Researcher: The target is a WXG100 family type VII secretion target from Actinomycetes, and the binder is a 94-residue minibinder.

Target sequence: MPTFENPAADADEVQAALRALAHATRSIDDPRQVYSVLGSLTSAIASLSQSLHQLAAFHDGEVKKGVWVAGDSRAGRVATYQVSWELHRAGEILRQVSESIASAHNAESRITYTHRDFPDLSEAPHRSAGQGLSL

Starting binder sequence: GDDDDDDEEEIREMIKEIRSLLKELFSIADEYGFDAGMVDFFAKQVDKLFKDIRNDDGDDPELAKELLKFAISQLKDLLSKFKRKKRRKEDDDD

The two are predicted to dock like this:
């Protein structure tokens, strides 16, 4: 259950949901499921991109004055910039991933699928209820 | 002192190098339609870094140099990727 208040718990939910999705997508047999999954993933990846930018912003400066203070060692300050840099970079990559999925989602909407009927060619079915001539 | 002047000059040269790398990245991205969003985010990170060096981190020249070297490394890596894409696109147009 998402909490909207506890990001560590919500990240655990994301991990579990992505594992389940990876398993479920092994056996897609309805193209409407593909369309639905692509639409949902477009939004999910955009949200993840936003979350990565917010995690990066936590490191970007004067956040958390009064309660938490980043260490003043040189190594700690370098690590802060590196974390922020990498998370903003990852957020931008995810934004582009979301755009690619959105394009696939849109292209999927233009595909016409025909359900493949089982061929019944072994026996010609009798199409008429009655034979007219009795002799 | 004199040691501080040398550090300030070295930092100034690194800042000039970063600006040159960004200018080249923007030029290639604009001309060939490459990943302008990534260049924009790198530029924003550089602006923040320059602001922090002017305000606080510049009081530790070795820290400032480490941060600038990191930024230069990241910009060069992106530029290398853009240059490979540029060569590939020019070959395709021939």
């Amino acid at each position: 259950m998402p909490t909207f208040e506890n990001p560590a718990a919500d990240a655990d939910e994301v991990q579990a949901a992505l594992r389940a999705l990876a398993h479920a997508t092994r056996s897609i047999d309805d193209p409407r499921q593909v369309y639905s999954v692509l639409g949902s993933l477009t939004s999910a990846i955009a949200s993840l991109s936003q979350s990565l930018h917010q995690l990066a912003a936590f490191h970007d400066g004067e956040v958390k004055k009064g309660v938490w203070v980043a260490g003043d060692s040189r190594a700690g300050r370098v690590a802060t910039y590196q974390v922020s840099w990498e998370l903003h970079r990852a957020g931008e990559i995810l934004r582009q991933v979301s755009e690619s999925i959105a394009s696939a989602h849109n292209a999927e909407s233009r595909i016409t699928y025909t359900h493949r009927d089982f061929p019944d060619l072994s026996e010609a079915p009798h199409r008429s209820a009655g034979q007219g001539l009795s002799l | 002192g004199d040691d501080d002047d040398d550090d300030e000059e070295e930092i100034r040269e690194m800042i000039k190098e970063i600006r040159s790398l960004l200018k080249e990245l923007f030029s290639i991205a604009d001309e060939y339609g490459f990943d302008a969003g990534m260049v924009d985010f790198f530029a924003k990170q550089v602006d923040k870094l320059f602001k922090d060096i002017r305000n606080d981190d510049g009081d530790d020249p070795e820290l400032a140099k480490e941060l600038l070297k990191f930024a230069i490394s990241q910009l060069k890596d992106l530029l290398s990727k853009f240059k490979r894409k540029k060569r590939r696109k020019e070959d395709d147009d021939d």

Where do they meet?

Modeller: On a helical face of the target. Val78, Tyr81 and Trp85 form a hydrophobic centre, with Asp60, Lys64, Arg74 and Arg77 toward one end and His88, Arg89, Glu92 and Arg95 toward the other. The binder covers it mainly with helices 2 and 3. All structures and binding outcomes here are computer predictions, not measurements.

Researcher: Each round is compared with the working design, the best binder so far. True or false: swapping binder Asp57 to Pro weakens binding.

Modeller: False; predicted binding barely shifts, and the swap is not kept. Asp57, in helix 2, forms a salt bridge with target Arg77 and a hydrogen bond with target Tyr81. Proline makes neither, so those links appear dispensable here.

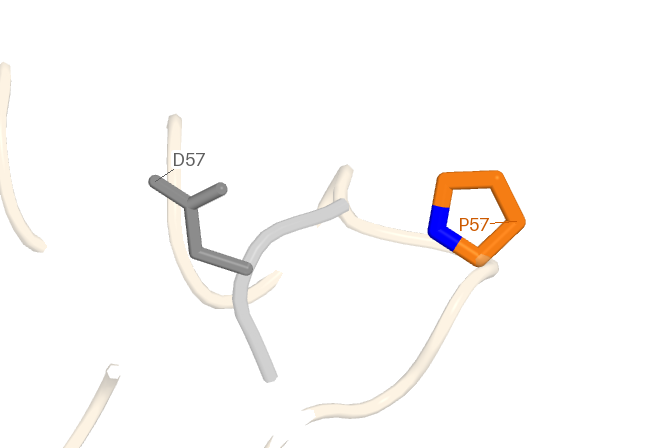
Asp57 to Pro, with the old binder overlaid on the new pose, the old side chain gray and the new orange; target residues, blue elsewhere, are too distant to draw. Dashes in these pictures mark polar contacts in a single prediction; the text goes by what most predictions agree on, which may be fewer bonds.

Researcher: Is the binder worse than the working design after Leu25 to Ser, Phe42 to Tyr and Ala71 to Val?

Modeller: No, it is predicted to bind better, and all three swaps carry forward. In helix 3, Val71 keeps alanine's contact with target Trp85 and also reaches Tyr81, plausibly filling space beside the rings. Tyr42, in helix 2, lies against target Trp85 and Arg89 as phenylalanine does, while position 25, in helix 1, makes no lasting contact either way. No single swap can take the credit.

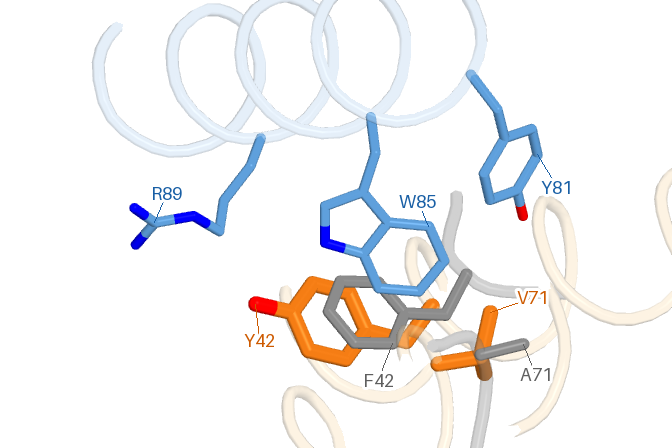
Phe42 to Tyr and Ala71 to Val, with target Tyr81, Trp85 and Arg89.

Researcher: What would you expect from Phe41 to His, Leu63 to Trp and Gln74 to Met?

Modeller: Expect weaker binding, so the working design stands. Phe41, in helix 2, touches target His88, Arg89 and Glu92, whereas histidine reaches only Glu92. In helix 3, Met74 gains contact with target Arg89 but gives up glutamine's hydrogen bond to Trp85, and Trp63 meets the same arginines as leucine. Either loss could contribute.

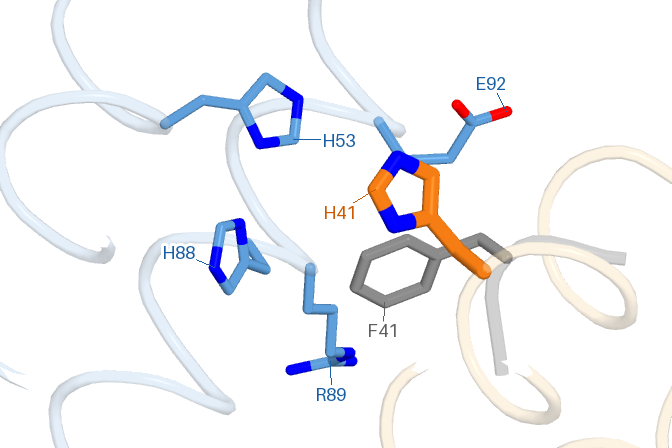
Phe41 to His, with target His53, His88, Arg89 and Glu92.

Researcher: Does Phe41 to Leu weaken or strengthen binding?

Modeller: It strengthens predicted binding and joins the working design. Leucine stays against target His88 and Glu92 but leaves Arg89. Binder Asp35, in a loop, gains a salt bridge to target Arg95, though it also nears the like-charged Glu92. A smaller aliphatic side chain may let this end settle better than a rigid ring does.

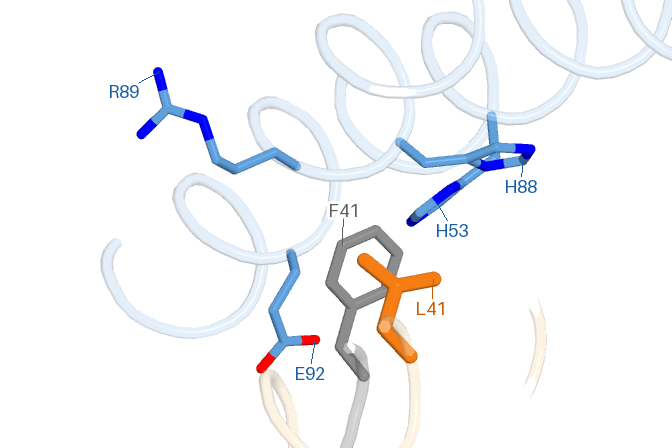
Phe41 to Leu, with target His53, His88, Arg89 and Glu92.

Researcher: True or false: Met38 to Leu, Glu62 to Leu and Arg87 to Ala together weaken binding.

Modeller: False; computed binding hardly moves, and none is kept. Leu38, in helix 2, retains methionine's contacts with target Arg89 and Glu92. In helix 3, Leu62 rests on target Arg74, which glutamate only grazes, and position 87 stays off the interface.

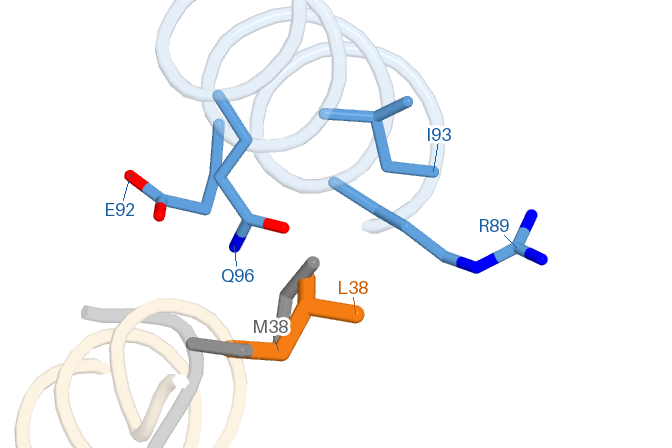
Met38 to Leu, with target Arg89, Glu92, Ile93 and Gln96.

Researcher: Is the binder worse after Ser80 to Ala?

Modeller: No, it is predicted to bind about the same, so Ser80 stays. Neither side chain at this helix 3 position holds a contact with the target, which probably explains the indifference.

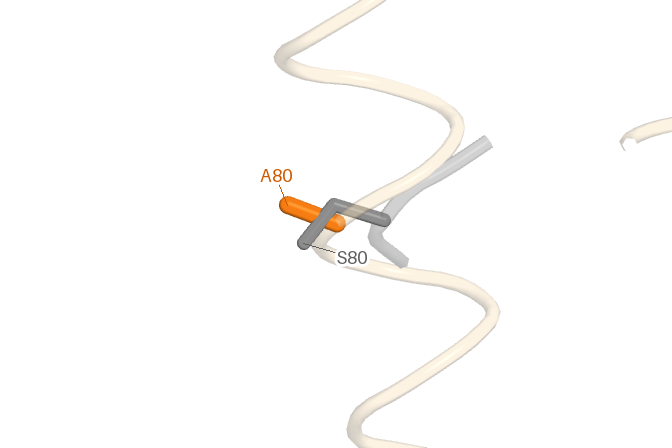
Ser80 to Ala, with no target residue near enough to draw.

Researcher: What should I expect from Leu49 to Ile, Leu63 to Val and Val71 to Ile?

Modeller: Expect roughly unchanged binding, with nothing carried forward. Ile49, in helix 2, adds target Trp85 to its Tyr81 contact, and Val63 adds target Val78 to Arg74 and Arg77. Ile71 keeps target Trp85 but loses Tyr81. These conservative swaps seem to redistribute the packing without improving it.

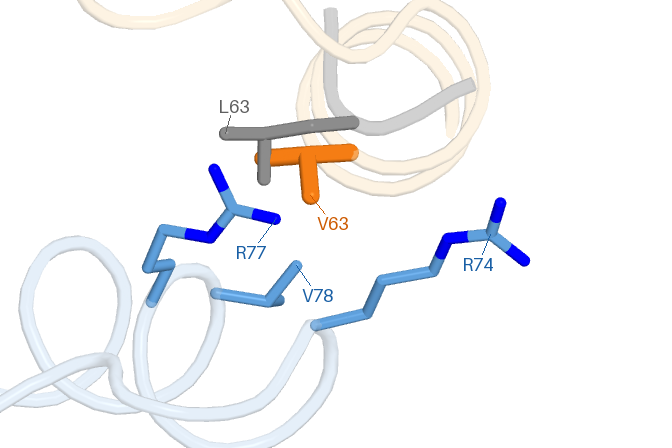
Leu63 to Val, with target Arg74, Arg77 and Val78.

Researcher: Does Gln45 to Met weaken or strengthen binding?

Modeller: Neither; the prediction is steady, and Gln45 stays. Both side chains reach from helix 2 to target Trp85 and His88. A backbone hydrogen bond with target Tyr81 disappears, which suggests that a flexible chain of similar length can manage without it.

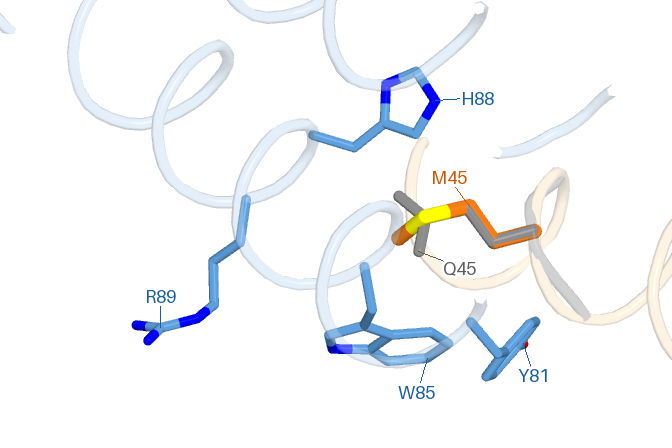
Gln45 to Met, with target Tyr81, Trp85, His88 and Arg89.

Researcher: True or false: Gln45 to His, Lys48 to Leu and Glu66 to Tyr make a weaker binder.

Modeller: True, predicted binding weakens, and the set is dropped. His45 leaves target His88 but keeps Trp85 and hydrogen bonds with Tyr81 and Ser84. Tyr66, in helix 3, touches target Val78 as glutamate does. Leu48, in helix 2, presses against target Asp60, which lysine only brushes. A nonpolar group beside that carboxylate may be costly, but with contacts mostly gained, the decline has no clear explanation.

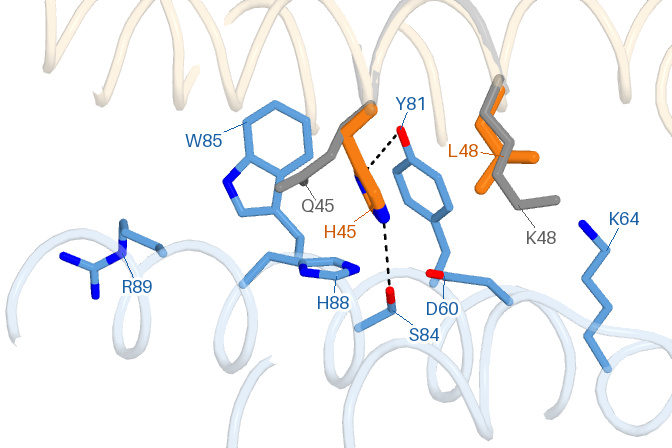
Gln45 to His and Lys48 to Leu, with target Asp60, Tyr81, Ser84, Trp85 and His88.

Researcher: Is the binder worse after Leu41 to Phe, Asp57 to Pro and Phe70 to Asn?

Modeller: Yes, it is modelled to bind worse, so none is adopted. Phe70, in helix 3, covers target Tyr81, Gln82 and Trp85, and the small, polar asparagine holds none of them. That looks costly, but Phe41 also undoes a favorable swap and Pro57 removes a salt bridge to target Arg77, so the blame may be shared.

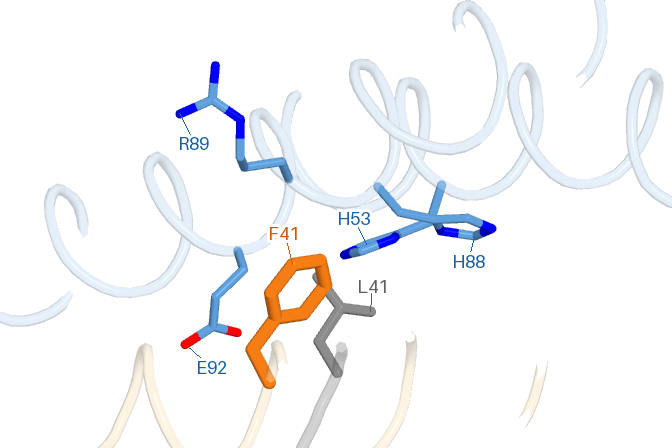
Leu41 to Phe, with target His53, His88, Arg89 and Glu92.

Researcher: What would you expect with Asp35 to Glu, Met38 to Ala and Glu66 to Leu?

Modeller: Expect much weaker binding; the working design stands. Glu35 keeps the charge but loses the salt bridge to target Arg95. Alanine is too short to replace Met38 against target Arg89 and Glu92, and only skims Glu92 and Gln96. Leu66 adds target Arg74 to its Val78 contact, apparently too little to compensate.

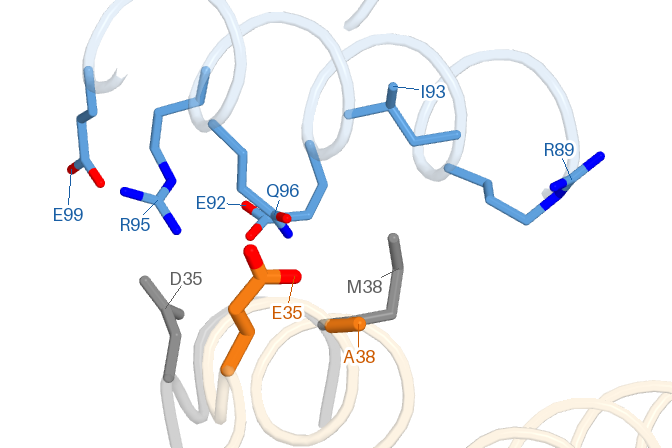
Asp35 to Glu and Met38 to Ala, with target Arg89, Glu92, Arg95 and Gln96.

Researcher: Do Gln45 to Phe, Asp52 to Ala and Glu66 to Ala weaken or strengthen binding?

Modeller: They weaken predicted binding sharply and are discarded. Asp52, in helix 2, pairs with target Lys64 and Arg77, which uncharged alanine cannot do. Ala66 scarcely reaches target Val78. Phe45 sits on target Tyr81, Ser84 and Trp85, losing His88 and the backbone hydrogen bond, while binder Phe70 and Val71 come away from target Tyr81. Both lost charge pairing and disturbed packing could matter.

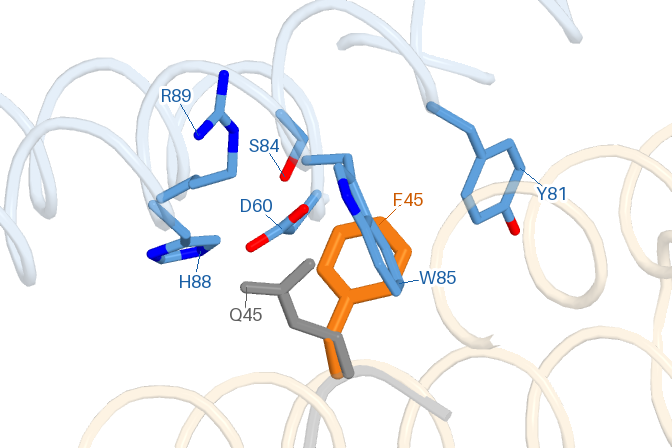
Gln45 to Phe, with target Tyr81, Ser84, Trp85 and His88.

Researcher: True or false: Met38 to Leu, Leu41 to Met and Glu62 to Gln weaken binding.

Modeller: False; the prediction barely shifts, and nothing is kept. Leu38 holds target Glu92 but loses Arg89, which gains a hydrogen bond from binder Tyr42. Met41 adds target His53 to His88 and Glu92, and Gln62 settles against target Arg74. In this combination, another non-aromatic hydrophobic residue seems acceptable at position 41.

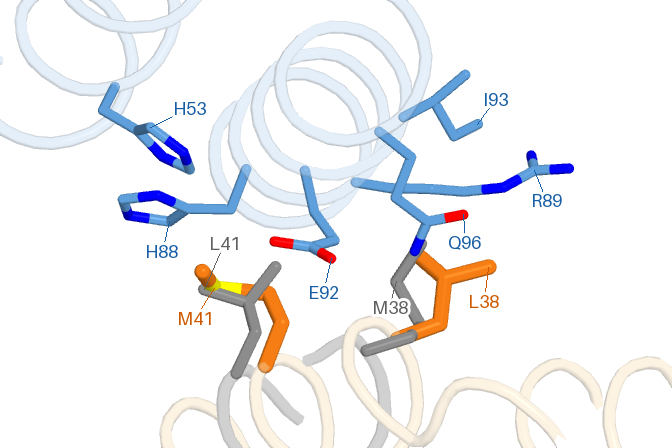
Leu41 to Met and Met38 to Leu, with target His53, His88, Arg89 and Glu92.

Researcher: Is the binder worse after Met38 to Leu alone?

Modeller: No, computed binding is about the same, and Met38 remains. Leucine also lies along target Arg89 and Glu92, so either side chain probably covers the carbon stems of those charged residues adequately.

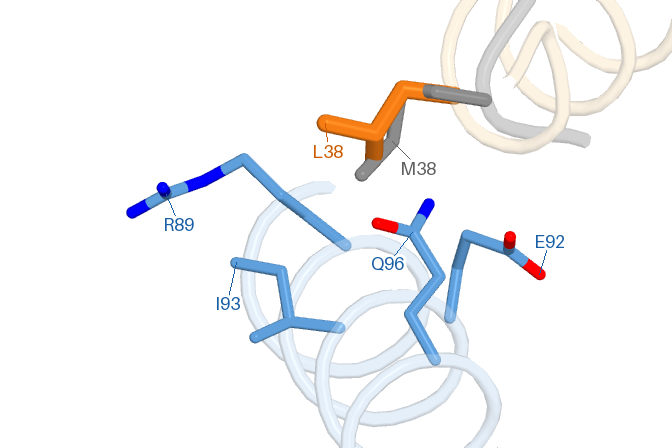
Met38 to Leu, with target Arg89, Glu92, Ile93 and Gln96.

Researcher: What would you expect from Met38 to Gln, Asp52 to Glu and Leu67 to Glu?

Modeller: Expect far weaker binding, so these are set aside. Leu67, in helix 3, nestles against target Val78 and Tyr81, whereas glutamate brings a charge near that hydrophobic patch and hardly touches the target. Glu52 loses aspartate's salt bridges to target Lys64 and Arg77, suggesting that length matters as well as charge. Gln38 keeps target Glu92 but loses Arg89. Their effects cannot be separated.

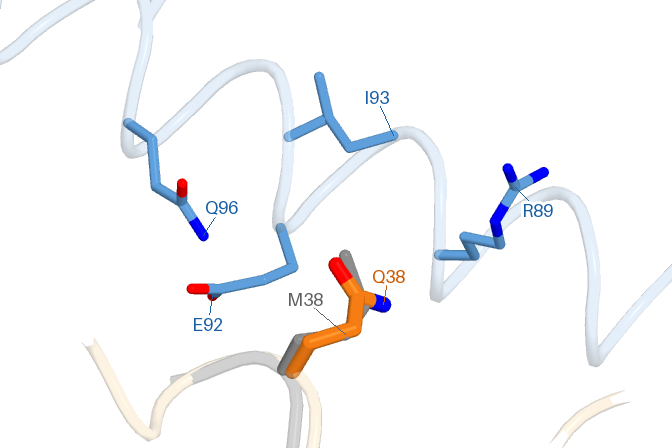
Met38 to Gln, with target Arg89, Glu92, Ile93 and Gln96.

Researcher: Do Met38 to Phe, Tyr42 to Leu and Leu67 to Phe weaken or strengthen binding?

Modeller: They greatly weaken predicted binding and are not kept. The original residues together span target Val78, Tyr81, Trp85, Arg89 and Glu92. The variant cannot be placed reliably on the target, so its contacts offer no explanation. All the replacements are hydrophobic, which hints that shape matters too.

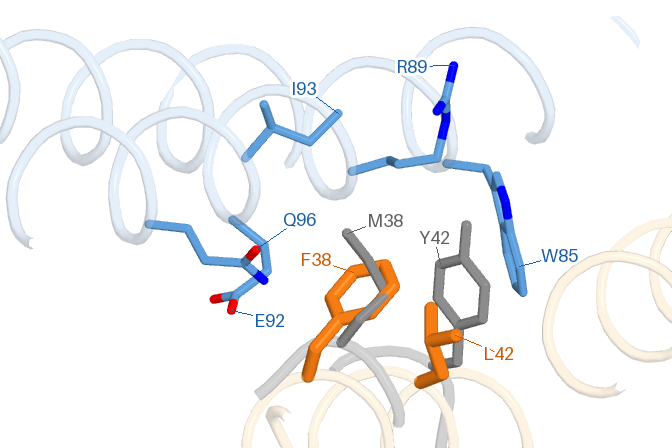
Met38 to Phe and Tyr42 to Leu, overlaid on the earlier design's pose, with target Trp85, Arg89 and Glu92.

Researcher: True or false: Glu62 to Leu alone makes a weaker binder.

Modeller: False; modelled binding is essentially unchanged, and Glu62 stays. Leucine turns a glancing contact with target Arg74 into fuller packing, but that seems to count for little at this edge of the site.

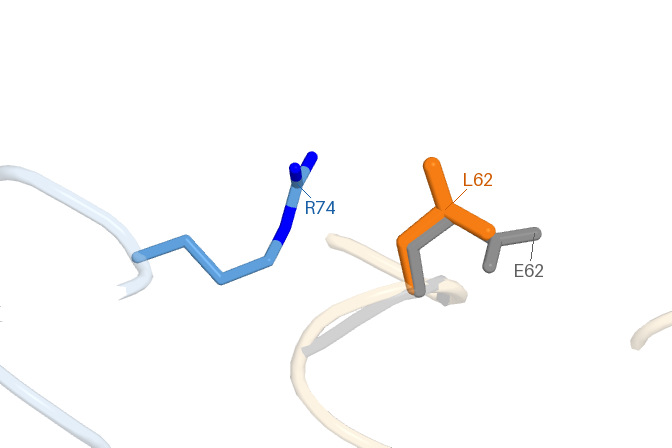
Glu62 to Leu, with target Arg74.

Researcher: Is the binder worse after Lys48 to Arg, Glu62 to Gln and Leu63 to Val?

Modeller: No, it is predicted to bind about the same, and the working design stands. Arg48 gains a salt bridge to target Asp60, Gln62 leans on target Arg74, and Val63 retains target Arg74 and Arg77. Binder Phe70 and Val71 lose target Tyr81, however, which may offset any gain.

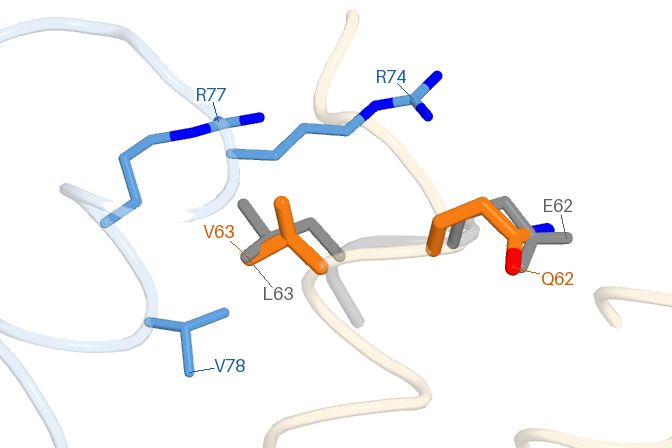
Leu63 to Val and Glu62 to Gln, with target Arg74, Arg77 and Val78.

Researcher: Which design comes out best overall?

Modeller: The one from round four, carrying Leu25 to Ser, Phe41 to Leu, Phe42 to Tyr and Ala71 to Val. It is predicted to bind far better than the starting binder, with a confidently modelled interface.

Final binder sequence: GDDDDDDEEEIREMIKEIRSLLKESFSIADEYGFDAGMVDLYAKQVDKLFKDIRNDDGDDPELAKELLKFVISQLKDLLSKFKRKKRRKEDDDD

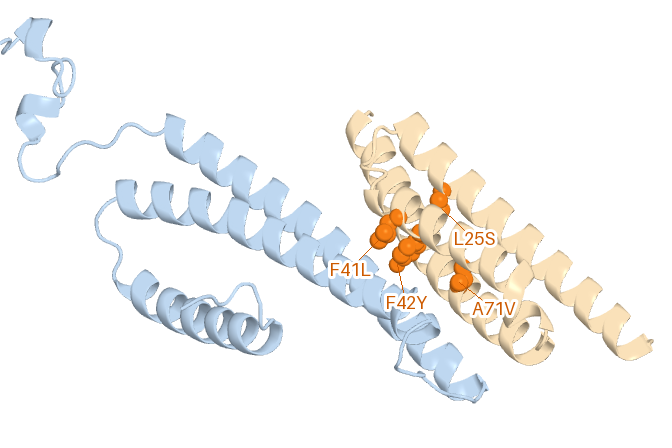
The final complex, with the target pale blue, the binder pale orange and side chains that differ from the start as orange spheres.

Researcher: What does this target want from a binder?

Modeller: The predictions favor closely fitted hydrophobic cover over target Val78, Tyr81 and Trp85. The binder supplies it with aromatic Tyr42 and Phe70 and aliphatic Leu49, Leu67 and Val71, bordered by Gln74 and a flexible glutamine or methionine at 45. Toward target His88, Arg89 and Glu92, they favor methionine or leucine at binder position 38, and leucine over phenylalanine at 41, the only gain traced to a single swap. They also favor designs that keep short acidic side chains at binder 35 and 52, the first facing target Arg95 and the second Lys64 and Arg77.

The changes to avoid are polar residues at binder 67 and 70, rings at 45, alanine, glutamine or phenylalanine at 38, and replacing either of those aspartates, even with glutamate. Each of these warnings rests on combined swaps. Extra contact with target Arg74 or Asp60 brings no clear predicted benefit.